Tuning a nanobody against a fungal DUF718 domain protein

The starting design was a nanobody of 121 residues that sat with all three of its CDR loops against a largely helical face of its target, a DUF718 domain protein from Pezizomycotina.

Target sequence: MAPVRRIAQIVHLKPSAVEAYKECHANVWPEVLQQIKECNIRDYSIFFDNERTLFATFKYVGDDYEADMEKMRANPRVREWWAMTDGMQESPIPGAVSSAEGSGWWKVLDEVFYTD

Starting nanobody: QGQLVESGGGLVQPGGSLRLSCADAGDTFRIVMEAWYRQAPGKERELVARIIAGTFIDYADFVKGRFTISRDNAKSTLYLQMNSLKPEDTAMYYCARFDYNPERKETYRYWGQGTRVTVSA

Modelled complex:
Amino acid sequence: MAPVRRIAQIVHLKPSAVEAYKECHANVWPEVLQQIKECNIRDYSIFFDNERTLFATFKYVGDDYEADMEKMRANPRVREWWAMTDGMQESPIPGAVSSAEGSGWWKVLDEVFYTD
Amino acid sequence: QGQLVESGGGLVQPGGSLRLSCADAGDTFRIVMEAWYRQAPGKERELVARIIAGTFIDYADFVKGRFTISRDNAKSTLYLQMNSLKPEDTAMYYCARFDYNPERKETYRYWGQGTRVTVSA
């Protein structure tokens, strides 16, 4: 049985955007939530350290991660959502373009410990 | 589309100013984003400025401090003050509003019909 992939990522939140970011995530668009589920993403959490760092974690339970991420990047409603959230964030990746284009926006972290 | 009406466009010389207005007839949902977009002939529509969740203001890089987005809640009107206008700012300007209805769990996207801004000598 293939193991579930666990992903952890960070991005920085602009200090002036903290209130707006929290408000937007209190009411995530149904179309975005649907796409997350259809792309085999489970247990998706975003944490904020109350300073500048957003930490995201999720499980990927599908068979083809790259194909599912391409499906997500192609969804017009997800692209609208990301354009809004990207505007509130600063990527720690040099040369980052956006969540929808380029080689990444959230920086993926190494897993250094896991227990079930 | 009948909920958003832009006004204030026109012909202006380089260096001039215009104030665009976007009137909204109703306001029964949570406003997620209010924005100004523009579209020049032969180009794709592009963001100019936006207010997210009523508290975070974001400007496109080309604005460079020349434009200011604001909202008058008493008049339910969104504004774009445009100063130091350049020929490159010539475009049709649209206001947009993205609302969320938590009871129906639906997002609504409203666009105005646009107001034309022409910057030329």
């Amino acid at each position: 049985m293939a193991p579930v992939r666990r992903i952890a990522q960070i991005v920085h939140l602009k200090p002036s955007a903290v209130e707006a970011y929290k408000e937007c995530h209190a009411n995530v668009w149904p179309e975005v939530l649907q796409q997350i589920k259809e792309c085999n993403i489970r247990d998706y959490s975003i944490f904020f350290d109350n300073e500048r760092t957003l930490f995201a974690t999720f499980k990927y339970v599908g068979d083809d991660y790259e194909a599912d991420m391409e499906k997500m990047r192609a969804n017009p409603r997800v692209r609208e959502w990301w354009a809004m959230t990207d505007g509130m964030q600063e990527s720690p990746i040099p040369g980052a373009v956006s969540s929808a284009e380029g080689s990444g926006w959230w920086k993926v972290l190494d897993e250094v410990f896991y227990t079930d | 589309q009948g909920q958003l009406v832009e006004s204030g466009g026109g012909l202006v010389q380089p260096g001039g100013s215009l104030r665009l207005s976007c009137a909204d007839a109703g306001d029964t949902f949570r406003i997620v984003m209010e924005a100004w977009y523009r579209q020049a002939p032969g180009k794709e529509r592009e963001l100019v400025a936006r207010i997210i969740a009523g508290t975070f203001i974001d400007y496109a890089d080309f604005v460079k401090g020349r434009f200011t987005i604001s909202r008058d809640n008493a008049k339910s009107t969104l504004y774009l003050q445009m100063n130091s206008l350049k020929p490159e700012d010539t475009a049709m300007y649209y206001c947009a509003r993205f609302d969320y209805n938590p009871e129906r769990k639906e997002t609504y996207r409203y666009w105005g019909q646009g107001t034309r801004v022409t910057v030329s000598a």

Numbering runs sequentially along each chain and follows no antibody scheme. The structures and binding effects here are a prediction model's presumably reasonable guesses, and none was measured.

In CDR1, R30 formed a salt bridge with target E23, and V32 lay against target M84. In CDR2, R50 hydrogen bonded to the backbone of target A83, I52 rested on target M84 and M88, and A53, T55 and F56 lined the target's stretch from K14 to E23. In CDR3, Y100 and T107 met the target between N27 and E31, while F98 and R109 reached target E80.

The first mutant combined R50K and F98L, and computed binding went down. The model could not place it reliably. Lysine may fall short of the target A83 backbone that arginine reached, and leucine offers target E80 less surface than phenylalanine, but either substitution could have been responsible.

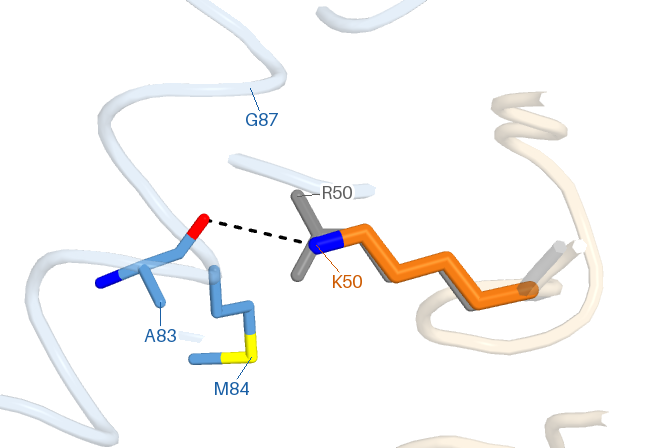
R50K near target A83, M84 and G87, with the old side chain in gray, the new one in orange and the target's residues in blue. These views use one predicted model apiece and draw its polar contacts as dashes; some don't hold up in repeat predictions, and the text doesn't count them.

R30K with K105V was predicted to boost binding. K30 kept the salt bridge to target E23 without arginine's packing there, and V105 only grazed target P30, as the lysine had. These contacts did not explain the gain. Both substitutions were carried forward in the running best.

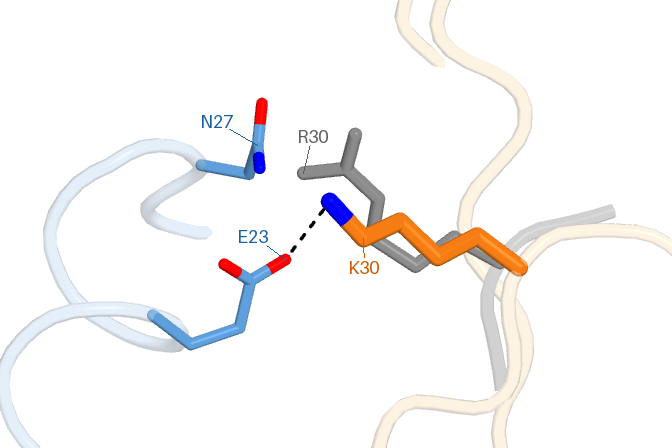
R30K beside target E23 and N27.

With R109Y, computed binding went down sharply. Arginine had formed a salt bridge with target E80 while lying against the positively charged target R77. The mutant had no dependable pose, but a neutral, rigid ring plausibly both lost the charge pairing and fitted poorly.

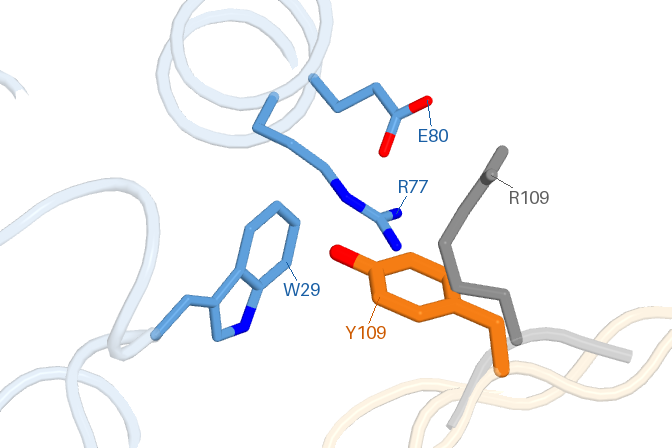
R109Y among target W29, R77 and E80.

Pairing A53L with Y100F was predicted to diminish binding greatly, and left the nanobody's placement uncertain. A53 had been tucked against target A20 and E23, where leucine may not fit, while Y100 had leaned on target N27. This mutant alone could not separate the two effects.

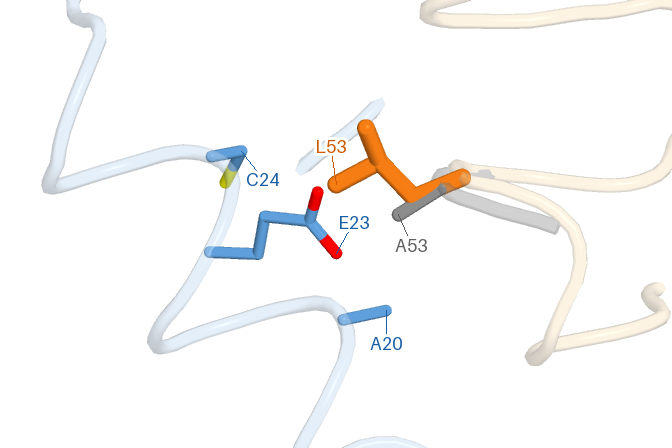
A53L facing target A20, E23 and C24.

Next came T55R and R109W, which sent computed binding far down. An arginine replacing T55 could in principle pair with neighbouring target E19, but no trustworthy pose emerged to show it. Tryptophan, like tyrosine, could not supply R109's salt bridge to target E80, a likely part of the loss.

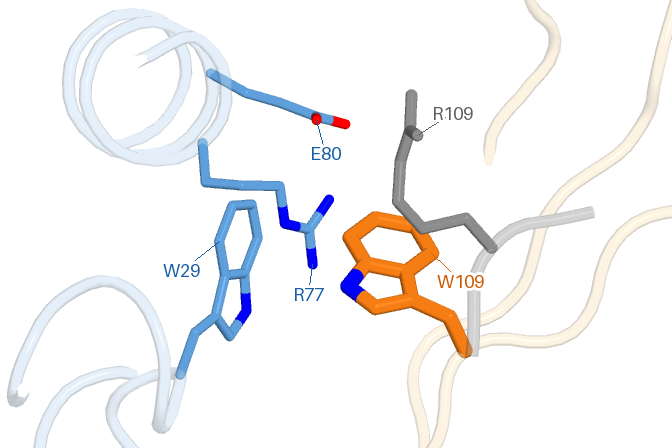
R109W with target W29, R77 and E80.

Y100F on its own was predicted to diminish binding. The ring stayed on target N27 and also reached target P30, so the contacts gave no clear reason why removing the hydroxyl hurt. The drop was smaller than with A53L included, suggesting that the leucine had done harm of its own.

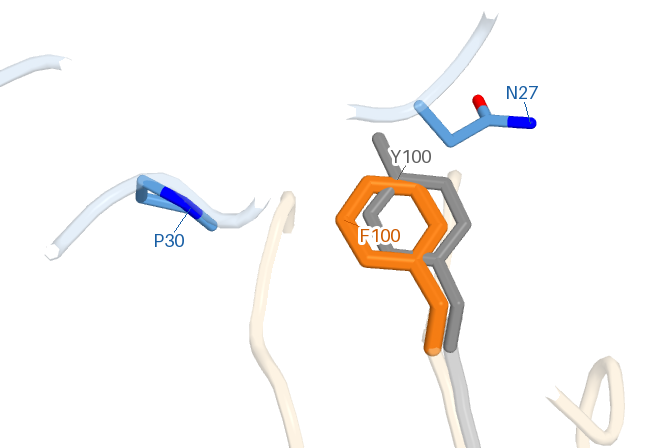
Y100F next to target N27 and P30.

The D58T mutant saw computed binding go down steeply, with no settled position on the target. D58 had only brushed target K14 and G87. Its negative charge may have attracted that lysine from a distance or helped shape CDR2, but direct contact did not account for so large an effect.

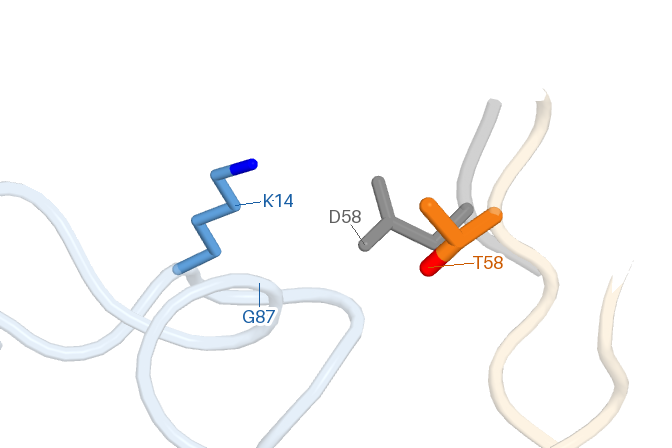
D58T near target K14 and G87.

Together, V32L and I52W were predicted to diminish binding severely, and the pose became unreliable. Both original residues had rested on target M84, with I52 also touching target M88. The replacements were still hydrophobic but larger, so crowding at these methionines was a reasonable suspicion.

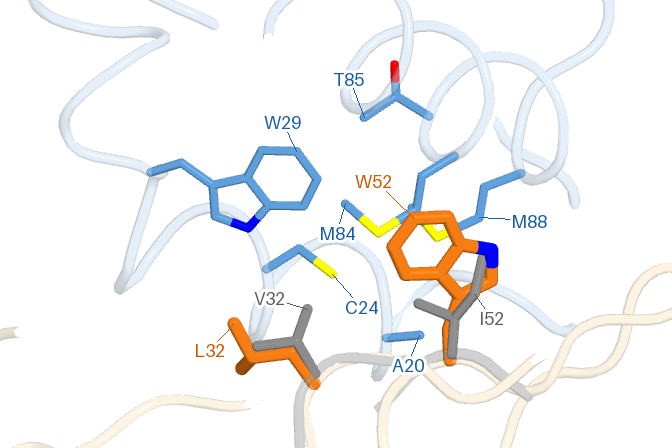
I52W and V32L laid onto the earlier design's pose, with target A20, W29, M84 and M88.

When I52W was combined with F56M, computed binding again fell a long way, and no convincing complex formed. F56 had spread across target K14, S16, A17, G87 and M88, a surface that flexible methionine might cover less well. The recurrence of I52W cast suspicion on its bulk, though it was not tested alone.

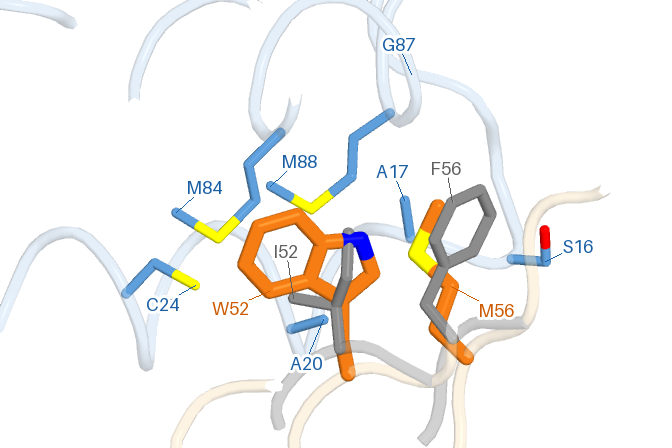
F56M and I52W laid onto the earlier design's pose, with target S16, A17, M84 and M88.

A mutant carrying F98Y and R109E was predicted to diminish binding. Y98 kept the ring's contact with target W29 and added a hydrogen bond to target E80. At binder position 109 the charge relationships flipped: glutamate formed a salt bridge with target R77 but sat close to the negative target E80.

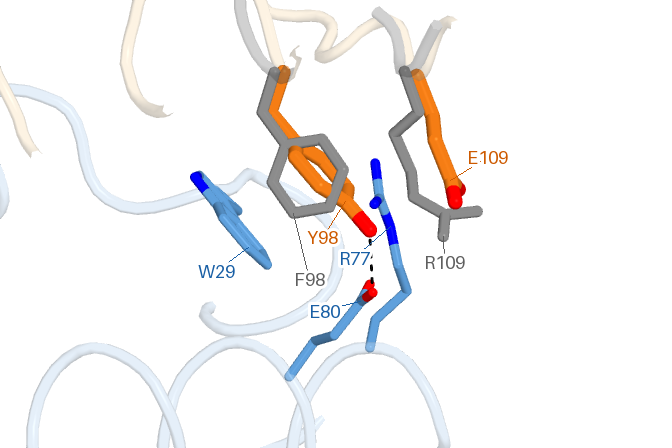
F98Y and R109E beside target W29, R77 and E80.

R109E alone drove computed binding far down. The same flip occurred, suggesting that pairing with target R77 was poor compensation for opposing target E80. By comparison, F98Y appeared to have softened the loss, perhaps through its hydrogen bond, although its value alongside R109 remained unknown.

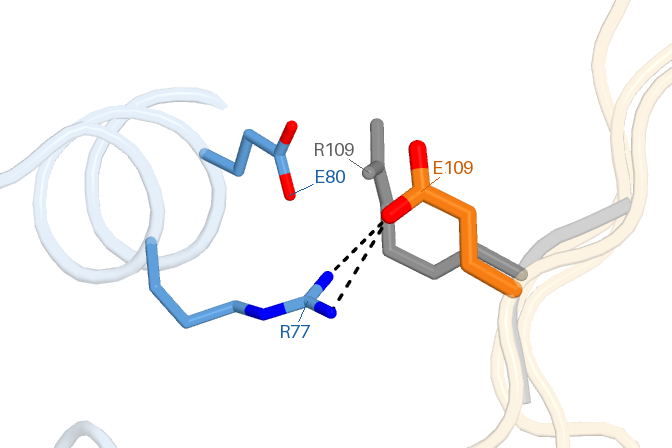
R109E with target R77 and E80.

With R109N, computed binding went down, though less than with glutamate alone. The short, neutral asparagine hardly reached target R77 or E80. It removed repulsion and salt bridge together, and the net loss implied that arginine's favorable contacts outweighed the cost of its positive neighbour.

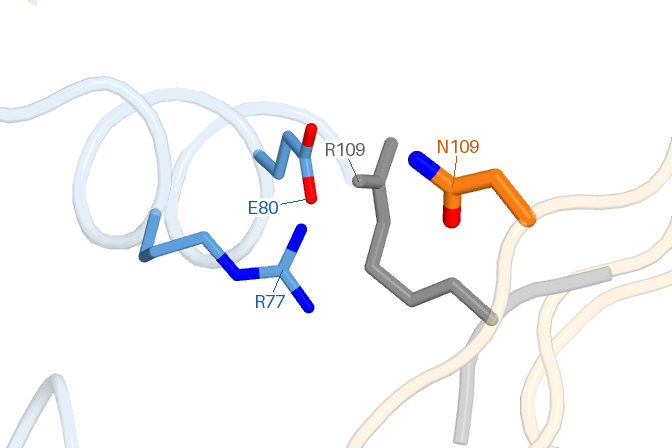
R109N near target R77 and E80.

Y100F plus T107S was predicted to diminish binding heavily, leaving the pose unresolved. Y100 had contacted target N27, while T107 had lain on target W29 and hydrogen bonded to target E31. Since Y100F alone cost less, serine probably added to the damage, perhaps because it lacks threonine's methyl group for packing on the tryptophan.

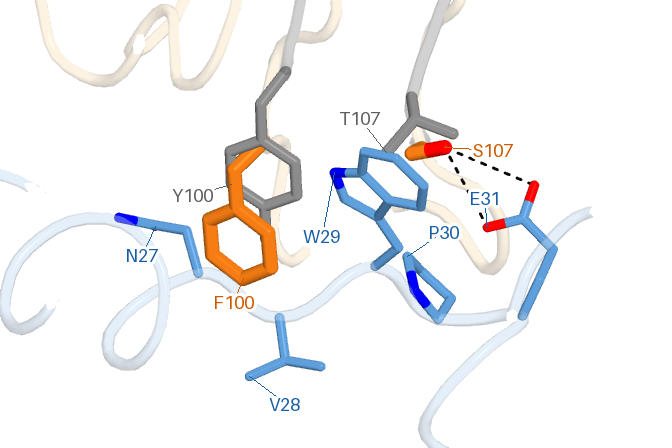
T107S and Y100F along target N27, W29, P30 and E31.

The single substitution I52V made computed binding go up. Valine, one carbon smaller, held on to target M84 and M88 and added target A20, while binder M33 gained contact with target M84. A trimmer side chain may have let the loops settle closer, consistent with the losses in both I52W mutants. V52 joined K30 and V105 in the running best.

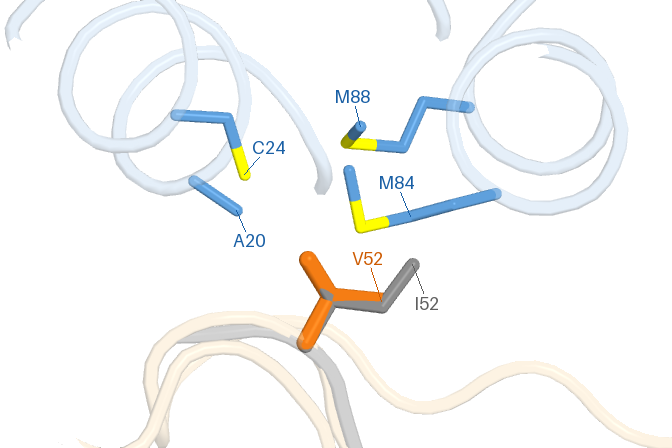
I52V among target A20, C24, M84 and M88.

V32F left computed binding about where it was. Valine had touched target W29 in the running best, whereas phenylalanine also reached target C24, N27, W81 and M84. There seemed to be room for a ring, but the wider contact brought no clear benefit, and V32 stayed.

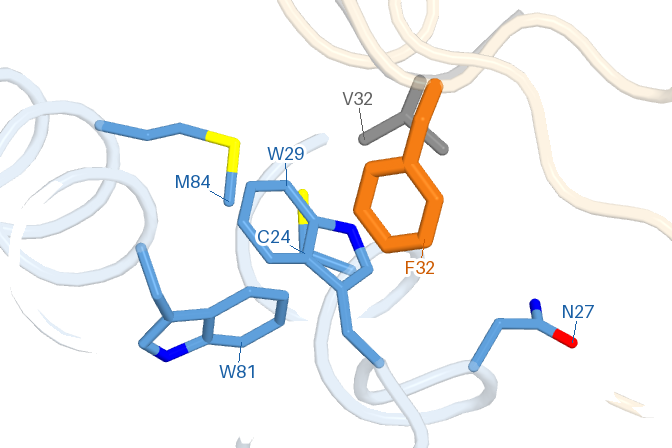
V32F with target C24, N27, W29, W81 and M84.

Combining F56Y with D58L was predicted to diminish binding drastically, and the model found no firm placement. F56 had covered the patch around target A17 and G87, with D58 at its edge. Given the earlier D58T result, losing the aspartate was the likelier cause.

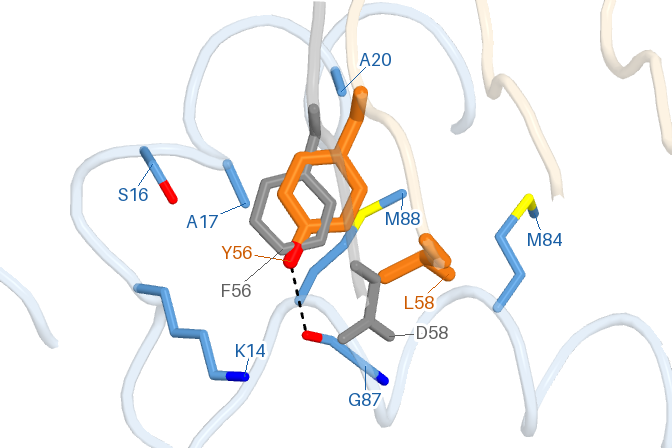
F56Y and D58L near target K14, S16, A17, G87 and M88.

Combining F56Y with T107V was predicted to boost binding. Y56 gave up contact with target K14 but hydrogen bonded to the backbone of target G87. V107 lost the hydrogen bond to target E31 and stayed on target W29, suggesting, as the serine mutant had, that branched shape mattered more than the hydroxyl. Elsewhere, binder R109 gained a salt bridge to target E31, and binder R50 replaced binder M33 against target M84. Both substitutions entered the running best, with their separate shares unknown.

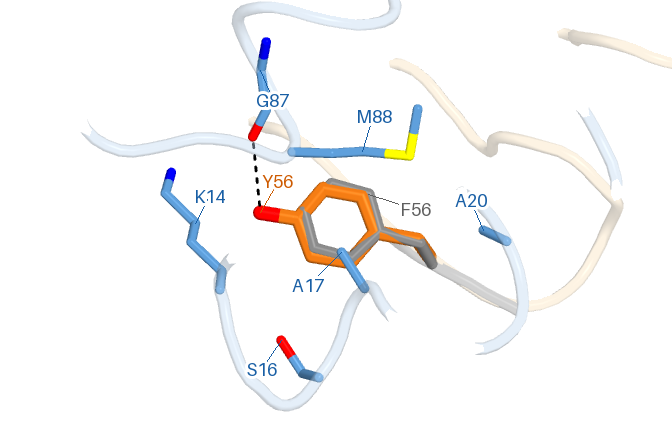
F56Y beside target K14, S16, A17, G87 and M88.

After E106R, computed binding went down sharply. Glutamate had merely skimmed target P30, and arginine did little more at target P30 and E31, while binder R50 lost its packing on target M84. The charge reversal may have disturbed CDR3, but such light contacts left the size of the loss unexplained.

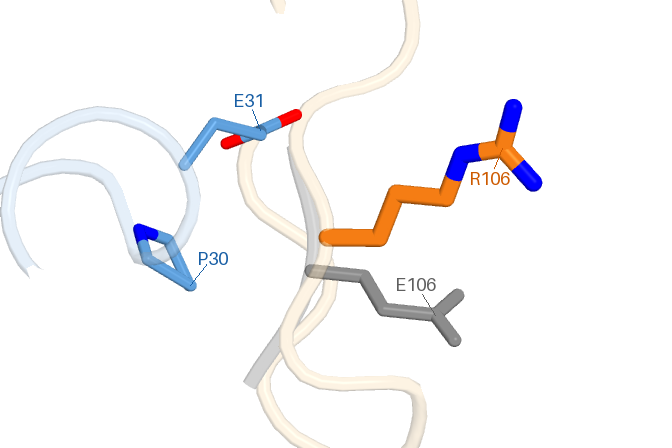
E106R near target P30 and E31.

The reversion Y56F, together with Y100F, left predicted binding essentially unchanged. F56 traded the bond to target G87 for contact with target K14, F100 stayed on target N27, and binder M33 returned to target M84. Neither hydroxyl seemed essential in this setting, despite the earlier cost of Y100F. The running best kept both tyrosines.

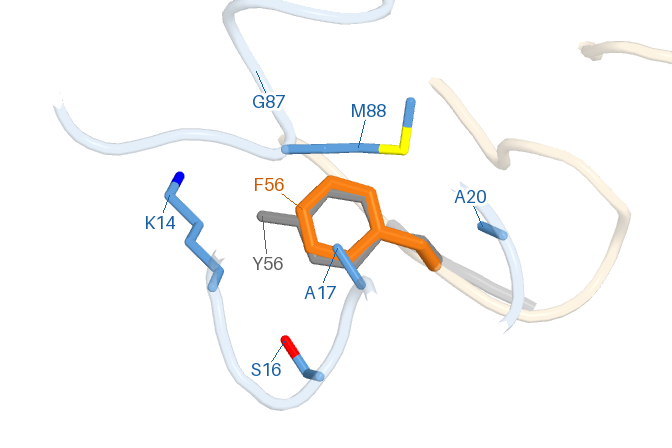
Y56F with target K14, S16, A17, G87 and M88.

The best design overall carried R30K, I52V, F56Y, K105V and T107V. Its computed binding was far above that of the start, and its interface was predicted with confidence.

Final nanobody: QGQLVESGGGLVQPGGSLRLSCADAGDTFKIVMEAWYRQAPGKERELVARIVAGTYIDYADFVKGRFTISRDNAKSTLYLQMNSLKPEDTAMYYCARFDYNPERVEVYRYWGQGTRVTVSA

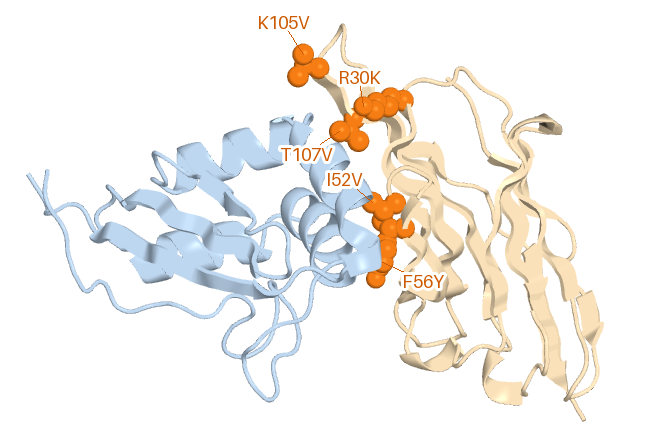
The whole final complex, with the target in pale blue, the binder in pale orange and the side chains that differ from the start as orange spheres.

For this target, the predictions favored compact hydrophobic side chains at the centre of the interface: binder V52 on target A20, M84 and M88, a small A53 against the target helix, and a branched V107 on target W29. Binder position 32 accepted valine or phenylalanine. Around that centre the best design kept aromatic rings, with Y56 by target G87, F98 on target W29 and E80, and Y100 on target N27.

The target's glutamates were best met by positive charge: binder K30 at target E23 and especially binder R109 between target E31 and E80, where every mutant lacking the arginine fared worse. The predictions also favored keeping the binder's acidic D58 and E106 despite their modest contacts and, less certainly, its R50 on the target backbone. They argued against reversing the charge at binder positions 106 or 109 and, on the evidence of paired substitutions, against bulk at 52 or 53 and serine at 107.